The target was a bacterial orphan protein.

Target sequence: MKKTIALTHPKIKTARLVDSIKHDIKKYLGRERRKALPEGTDYWTFDCQFGATQETAVEVFTSEINKKIDEAVEQELTGFYVEILARAAAHKPKTDTTQND

Starting antibody Fv, with the heavy and light chains each numbered sequentially: VH: EVQLVESGGGLVKPGGSLRLSCAASGFTFSDYRMHWVRQTPEKRLEWVATISRSGIRTYFPDSVKGRFTISRDNAKNSLYLQMNSLRAEDTAVYYCARWRSEIGFRLEAYFDVWGQGTTVTVSS VL: DIVMTQTPLSLSVTPGQPASISCKSSQRLVLSNGNSFLNWYLQKPGQSPQLLIYYASKRASGVPDRFSGSGSGTDFTLKISRVEAEDVGVYYCMQFLQFPFTFGGGTKVEIK

Predicted structure:
Amino acid sequence: MKKTIALTHPKIKTARLVDSIKHDIKKYLGRERRKALPEGTDYWTFDCQFGATQETAVEVFTSEINKKIDEAVEQELTGFYVEILARAAAHKPKTDTTQND
Amino acid sequence: EVQLVESGGGLVKPGGSLRLSCAASGFTFSDYRMHWVRQTPEKRLEWVATISRSGIRTYFPDSVKGRFTISRDNAKNSLYLQMNSLRAEDTAVYYCARWRSEIGFRLEAYFDVWGQGTTVTVSS
Amino acid sequence: DIVMTQTPLSLSVTPGQPASISCKSSQRLVLSNGNSFLNWYLQKPGQSPQLLIYYASKRASGVPDRFSGSGSGTDFTLKISRVEAEDVGVYYCMQFLQFPFTFGGGTKVEIK
């Protein structure tokens, strides 16, 4: 996902619009996490950035996105850029005590 | 104290390659997006490359895209610019620059620290 | 690319007198919230550039209050209310609304 998302709407109050945006991002993350994993990987993780524009965006954790949306509203931004890129990852190898084959 | 020190400049023929380095000290290097900015002999400033804190994202103007690569080693507090297929118009003083972006300070977006620069001359 | 045009190319100023530098962009640098994506830098003789003004009008830490920035849209101005000897150098505006980031051609300020 690489999107510029509006925080204003002619017919929707900002609070309802923000709730809808947060819900859509949560649904997006859920769908991406359920996709089939490439061989050799264990889970989906995400490389995210957030800002007023792509050019001023900073890298953030997925858990920070909702807070950043609230901060953008507080700053009276009329939109923001969010980037959420899925990446297949693997857990660390377990200790030797679990590998006696 | 915060410092950025560039090195690796020199004289090179057209079509040649150079690798520039920037050593960072006095701050947590991995917290900052980094850039290369060059100054031509005519004293024009040109943005050359951007790299995100993690190194995952890089950006270039069309004039250098495909010829230049930006990289960083956060364990060594070092930023690099690999320049290939050099042209006469790449002749410049190359600065590394720290970009300050707002995470905890709203509305910051600027180059707040620059190195002293390293000179690249591309000439026959 | 957004073209940044600075005028004048040079200024020769009597100490204590005001100076004014214009920067014009080929596109609007304002997003809908009113912030202007334009910074001003000063390069003193023999030095690297340093930040003076960010977001068109915000003074950087340690910059004297004789420096002020104004403007929005496509027309921006840097003013020095009373030029001092340490203010000599080349002044650059820069837009960061979109890649590629682009600088004005510079304005050289000298003392008469």

All structures and binding effects described here were predicted by computation, not measured.

## Design 1: light N33D

Versus the starting design, the light N33D variant was probably the stronger binder. In CDR-L1, the asparagine had rested against target L77. Aspartate kept that contact, reached target T78 and hydrogen-bonded to its backbone, which may have anchored the loop better.

Elsewhere, heavy R33 gained a hydrogen bond to the backbone of target A57, and heavy I103 met target E71 and A72. Hydrogen bonds from heavy Y59 to target Q49 and from the light F99 backbone to target E55 were lost. This variant became the baseline for further edits.

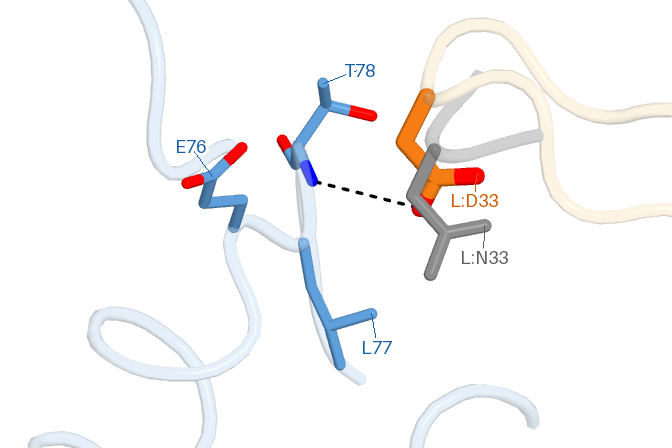
Light N33D is shown near target E76, L77 and T78, with the old side chain gray, the new one orange and target residues blue. Only one of the repeated predictions is pictured each time, with dashes for its possible hydrogen bonds; the description keeps to bonds found in a majority of the models.

## Design 2: light L31Q

In silico, light L31Q sharply lowered affinity for the target. This CDR-L1 leucine had only grazed target T53, yet with glutamine the binder could not be placed reliably. So faint a contact did not explain the loss, although a hydrophobic residue may have helped to shape the loop. Leucine was retained.

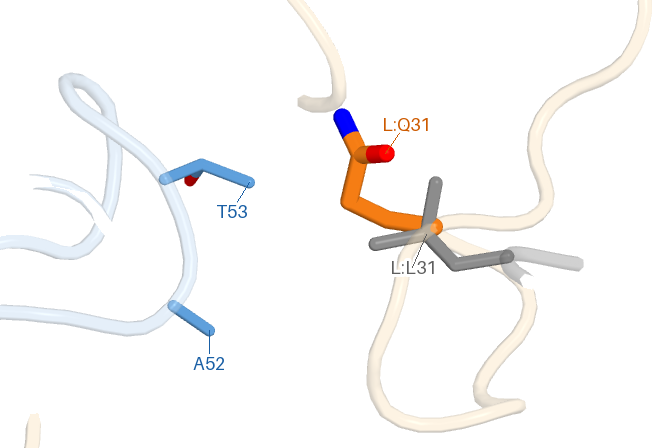
Light L31Q is shown with target A52 and T53.

## Design 3: heavy I103L

The complex bearing heavy I103L was likely looser than the baseline complex. From CDR-H3, isoleucine had covered target F50 and G51 on a strand, E71 and A72 on a helix, and L77 in a loop. Leucine, which branches farther from the backbone, touched only target F50.

Hydrogen bonds from heavy R33 to target A57 and from the heavy F105 backbone to target Q75 also disappeared, as did the packing of light D33 against target T78. These wider losses may have contributed. The edit was dropped.

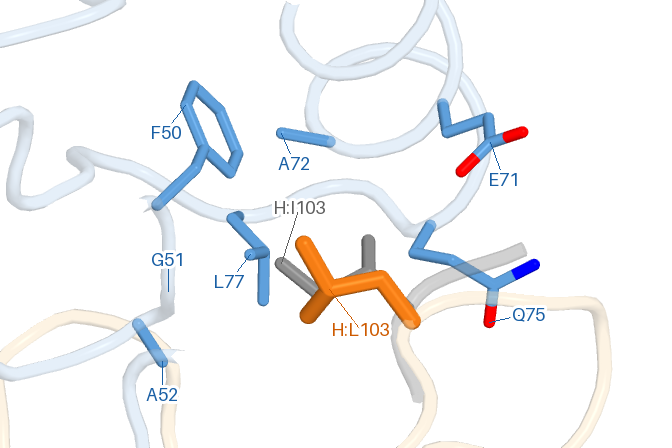
Heavy I103L is shown with target F50, G51, A52, E71, A72, Q75 and L77.

## Design 4: heavy F105T

Built from the baseline, the heavy F105T variant was predicted to be the stronger binder. Both residues hydrogen-bonded to target Q75 through the CDR-H3 backbone, so the contacts did not explain the gain. A small polar side chain may have suited a site where the aromatic ring had no packing partner on the target. The edit joined light N33D in the baseline.

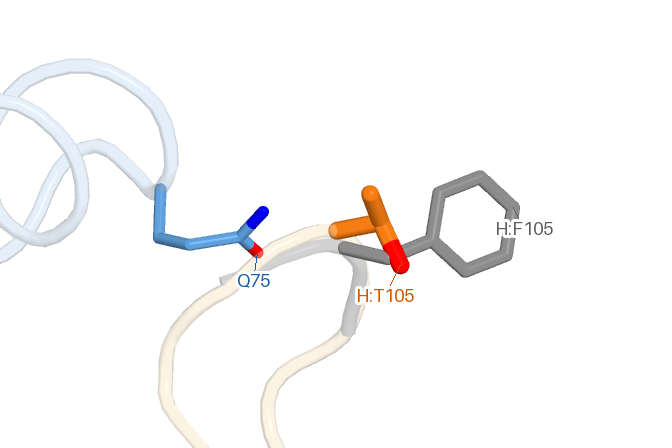
Heavy F105T is shown beside target Q75.

## Design 5: light F37A

The light F37A form was expected to grip the target less tightly. The CDR-L1 phenylalanine had lain against target T53, whereas alanine made no lasting contact, and the binder shifted.

Heavy R53 gained contacts with target E59, F61 and E64. However, heavy R33 and R57 lost their hydrogen bonds to the backbones of target E55 and D47, respectively, and heavy R57 lost its salt bridge to target E59. The ring probably helped to seat the binder, and the baseline kept it.

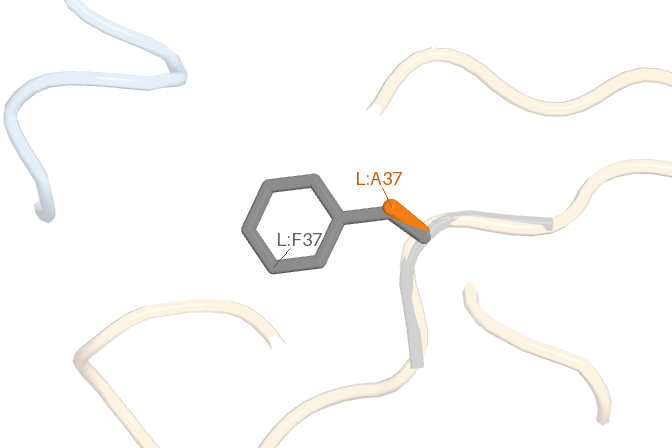
Light F37A is shown with the old binder laid onto the new pose and no target residue close enough to draw.

## Design 6: heavy R57Y

Heavy R57Y severely undermined the modelled interaction. The CDR-H2 arginine had formed salt bridges with target E59 and E83, hydrogen-bonded to the backbone of target D47 and leaned on target Q49. Tyrosine instead met target E74 and Q75 in a different binding pose. A neutral ring cannot form salt bridges, which suggested that the positive charge had helped to orient the binder on this acidic patch. The baseline was unchanged.

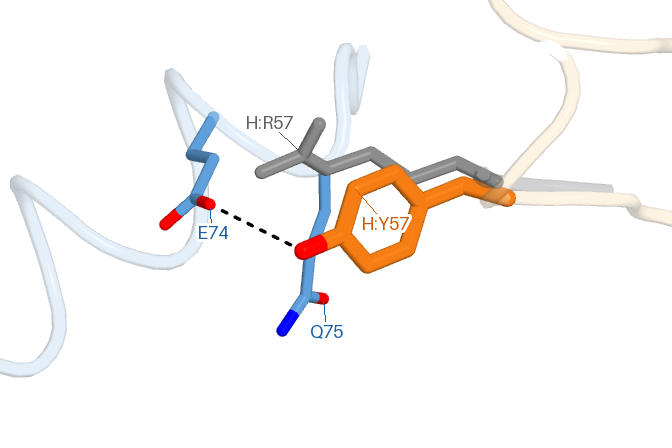
Heavy R57Y is shown with target E74 and Q75, the old binder laid onto the new pose.

## Design 7: heavy R53Q

Compared with the baseline, the heavy R53Q variant was probably a much stronger binder. At this CDR-H2 position, both residues packed against target E59 and hydrogen-bonded to its backbone. The differences lay elsewhere: heavy Y59 regained its hydrogen bond to target Q49, and heavy W99 settled against target T56. The shorter, neutral glutamine may have let the surrounding loops fit better while preserving the local bond. The edit was carried forward.

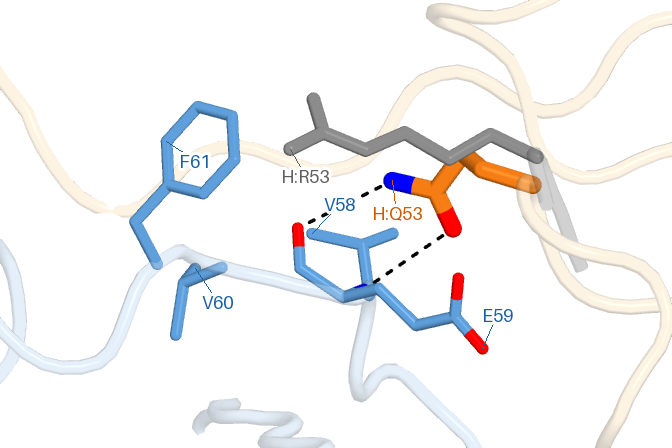
Heavy R53Q is shown alongside target V58, E59, V60 and F61.

## Design 8: heavy R106L

Heavy R106L was computed to lower affinity greatly. Arginine and leucine alike only brushed target Q75 from CDR-H3, so direct contact offered no explanation. However, heavy I103 lost its packing against target Q75 and L77, and heavy Y59 lost its bond to target Q49. Arginine may have supported the loop's conformation or complemented the site's negative charge from a distance. It stayed in the baseline.

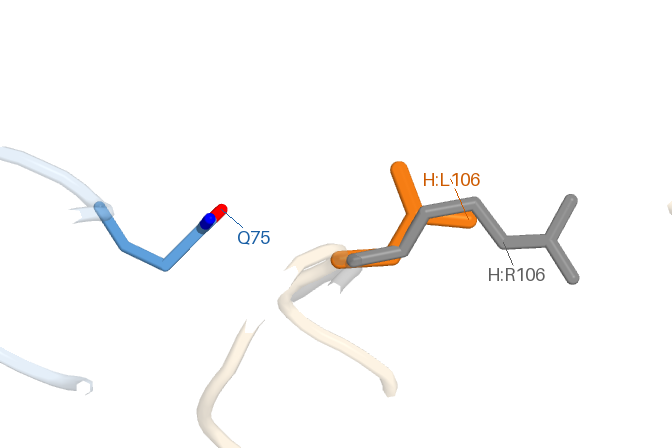
Heavy R106L is shown near target Q75.

## Design 9: heavy R33Y

With heavy R33Y, the complex was likely about as tight as the baseline complex. The CDR-H1 arginine had hydrogen-bonded to the backbones of target E55 and A57. Tyrosine bonded instead to target Q49 and the target E59 backbone, and lay against target V58 and E59. The light F99 backbone regained its bond to target E55, while heavy W99 left target T56. Gains and losses apparently balanced, and the edit was not kept.

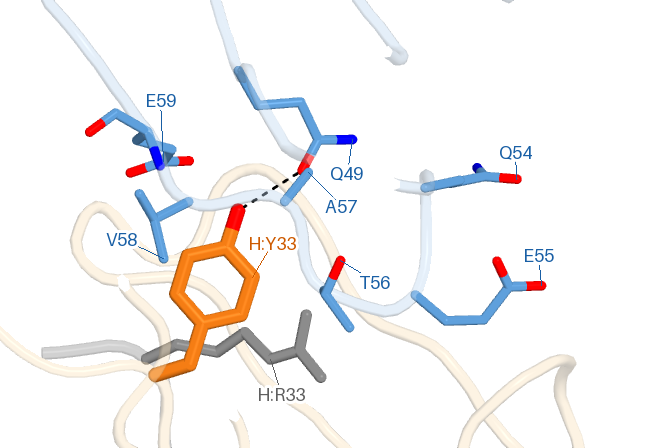
Heavy R33Y is shown with target Q49 and the target segment from Q54 to E59.

## Design 10: heavy S52R

The heavy S52R variant, made from the same baseline, was predicted to be far weaker. The CDR-H2 serine had sat against target E59 and hydrogen-bonded to it. With arginine, no dependable binding pose emerged. Although a positive charge can complement glutamate, this side chain was probably too large for the space, and heavy R57 already paired with that glutamate. Serine was retained.

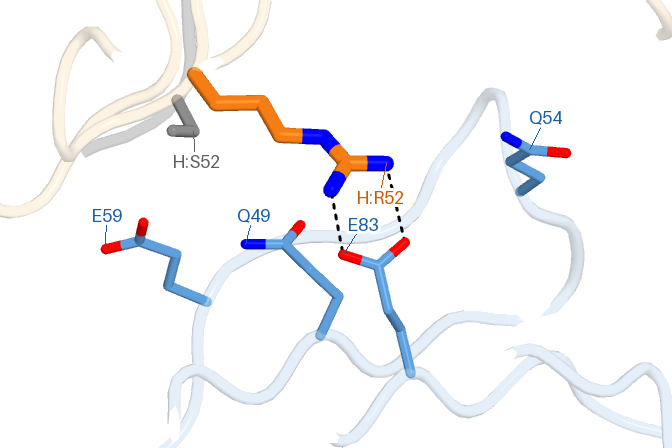
Heavy S52R is shown with target Q49, Q54, E59 and E83.

## Design 11: heavy Q53H

In the model, the heavy Q53H form held the target much less tightly. Histidine packed against target V58 and E59 but lacked the hydrogen bond to the target E59 backbone that glutamine and arginine had both made. Its rigid ring may have been unable to adopt the required geometry.

Heavy W99 and light F37 also lost contact with target T56. New hydrogen bonds from heavy R33 and light F99 apparently did not compensate, and glutamine stayed.

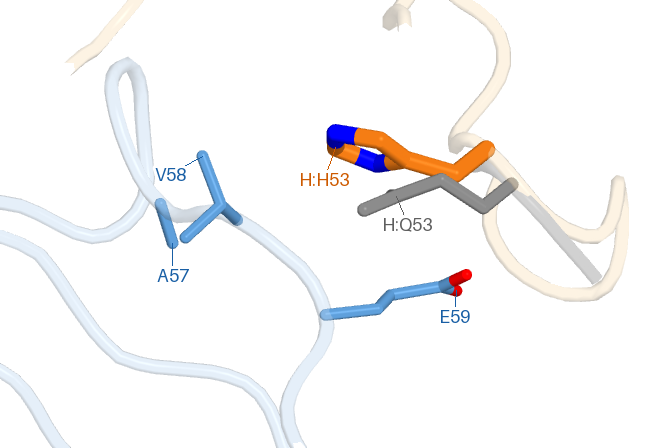
Heavy Q53H is shown beside target A57, V58 and E59.

## Design 12: light F37A

Versus the baseline, which now included heavy R53Q, the light F37A variant was probably far weaker. Here the ring had contacted both target T53 and T56, and alanine held neither.

Light D33 lost its hold on target T78, light S32 bonded to that residue through its backbone instead of its side chain, and heavy L107 met target Q75. As in design 5, removing the ring seemed to disturb more than its own contacts. The edit was dropped.

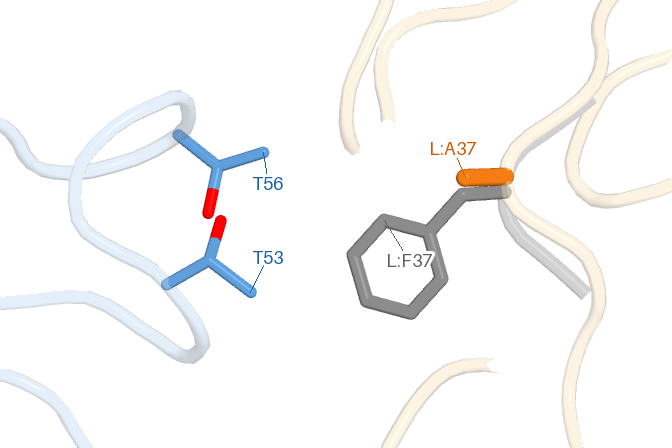
Light F37A is shown with target T53 and T56.

## Design 13: light L97I

In silico, light L97I left affinity essentially unaltered. Both residues made only marginal contact with target E55 from CDR-L3. Exchanging similar hydrophobic side chains presumably changed little that the target could sense. The baseline kept leucine.

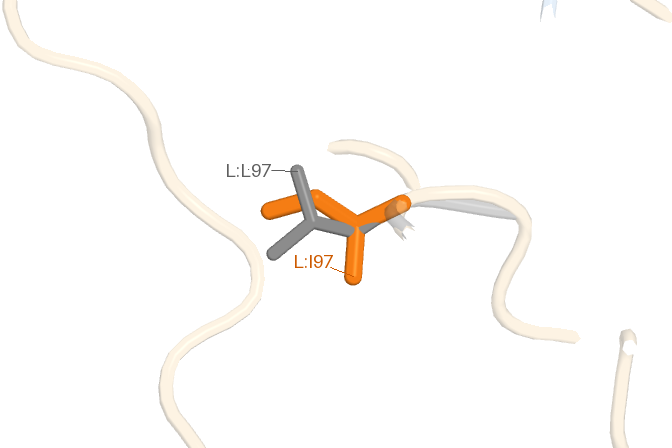
Light L97I is shown with no target residue near enough to draw.

## Design 14: light L31W

The complex formed with light L31W was likely looser than with the baseline. Tryptophan packed against target T53, which leucine had scarcely reached. However, heavy A109 lost contact with target T56, and light D33 lost its bond to the target T78 backbone. Together with the glutamine result, this suggested that the position suited a hydrophobic side chain of moderate size. The edit was not kept.

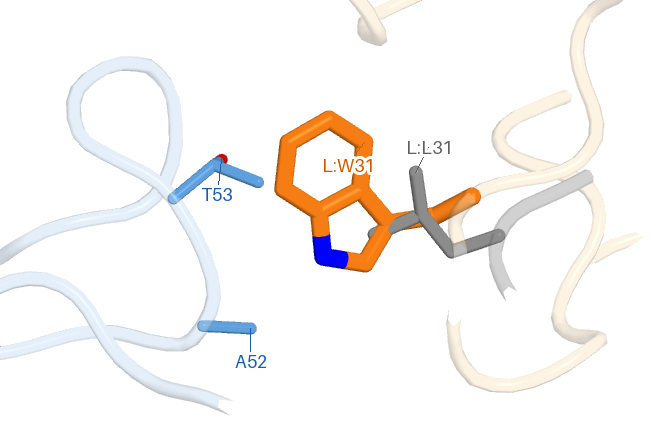
Light L31W is shown next to target A52 and T53.

## Design 15: heavy I103L

Built on the current baseline, the heavy I103L variant was predicted to be neither stronger nor weaker. Isoleucine had touched target F50, G51, E71, A72, Q75 and L77, and leucine again touched only target F50. Unlike in design 3, no contacts were lost elsewhere. The cost of this edit therefore seemed to depend on whether the surrounding interface held. Isoleucine was retained.

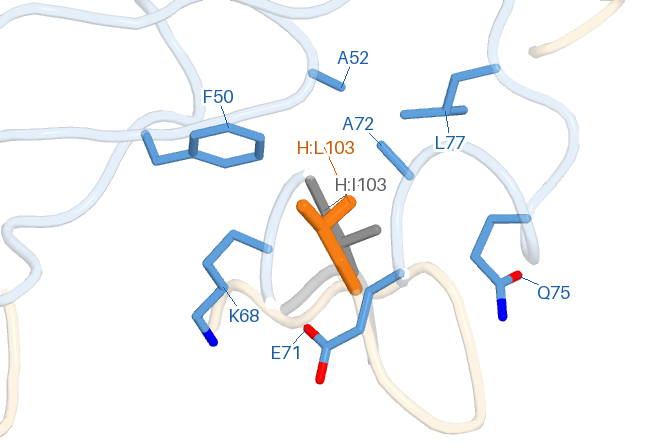
Heavy I103L is shown with target F50, A52, K68, E71, A72, Q75 and L77.

## The final design

The best of the series was design 7, which combined light N33D with heavy R53Q/F105T. It was predicted to bind far better than the starting design, and its interface was modelled with confidence.

Final sequence: VH: EVQLVESGGGLVKPGGSLRLSCAASGFTFSDYRMHWVRQTPEKRLEWVATISQSGIRTYFPDSVKGRFTISRDNAKNSLYLQMNSLRAEDTAVYYCARWRSEIGTRLEAYFDVWGQGTTVTVSS VL: DIVMTQTPLSLSVTPGQPASISCKSSQRLVLSDGNSFLNWYLQKPGQSPQLLIYYASKRASGVPDRFSGSGSGTDFTLKISRVEAEDVGVYYCMQFLQFPFTFGGGTKVEIK

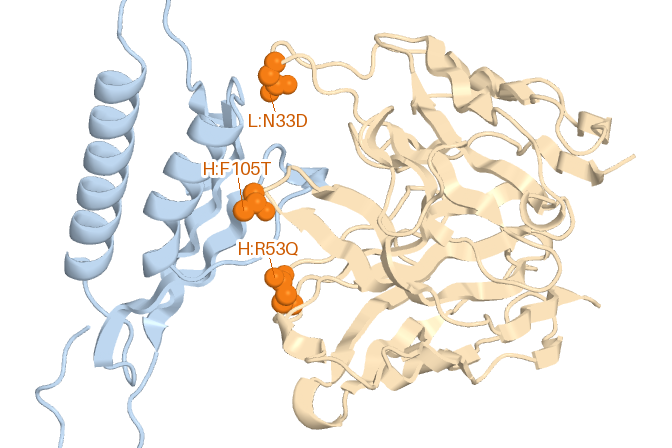
The whole final complex is shown with the target pale blue, the binder pale orange and the side chains that differ from the start as orange spheres.

## What the predictions favored

Around target E59, the predictions favored a polar CDR-H2: a small hydrogen-bonding serine at heavy 52, glutamine at heavy 53 to reach the target backbone, and arginine at heavy 57 to pair with target E59 and E83. Against target T53 and T56 they favored an aromatic ring at light 37, and beside target T78, aspartate at light 33.

In CDR-H3, isoleucine at heavy 103 packed broadly between the target's strand and helix, although leucine was tolerated in one background. Threonine was preferred to phenylalanine at heavy 105. Elsewhere, heavy 33 accepted arginine or tyrosine, and light 97 accepted leucine or isoleucine.

The predictions disfavored a bulky arginine at heavy 52, histidine at heavy 53, tyrosine in place of the charge at heavy 57, and loss of the ring at light 37. They also favored keeping heavy R106 and light L31, whose replacement was costly even though both made little contact with the target.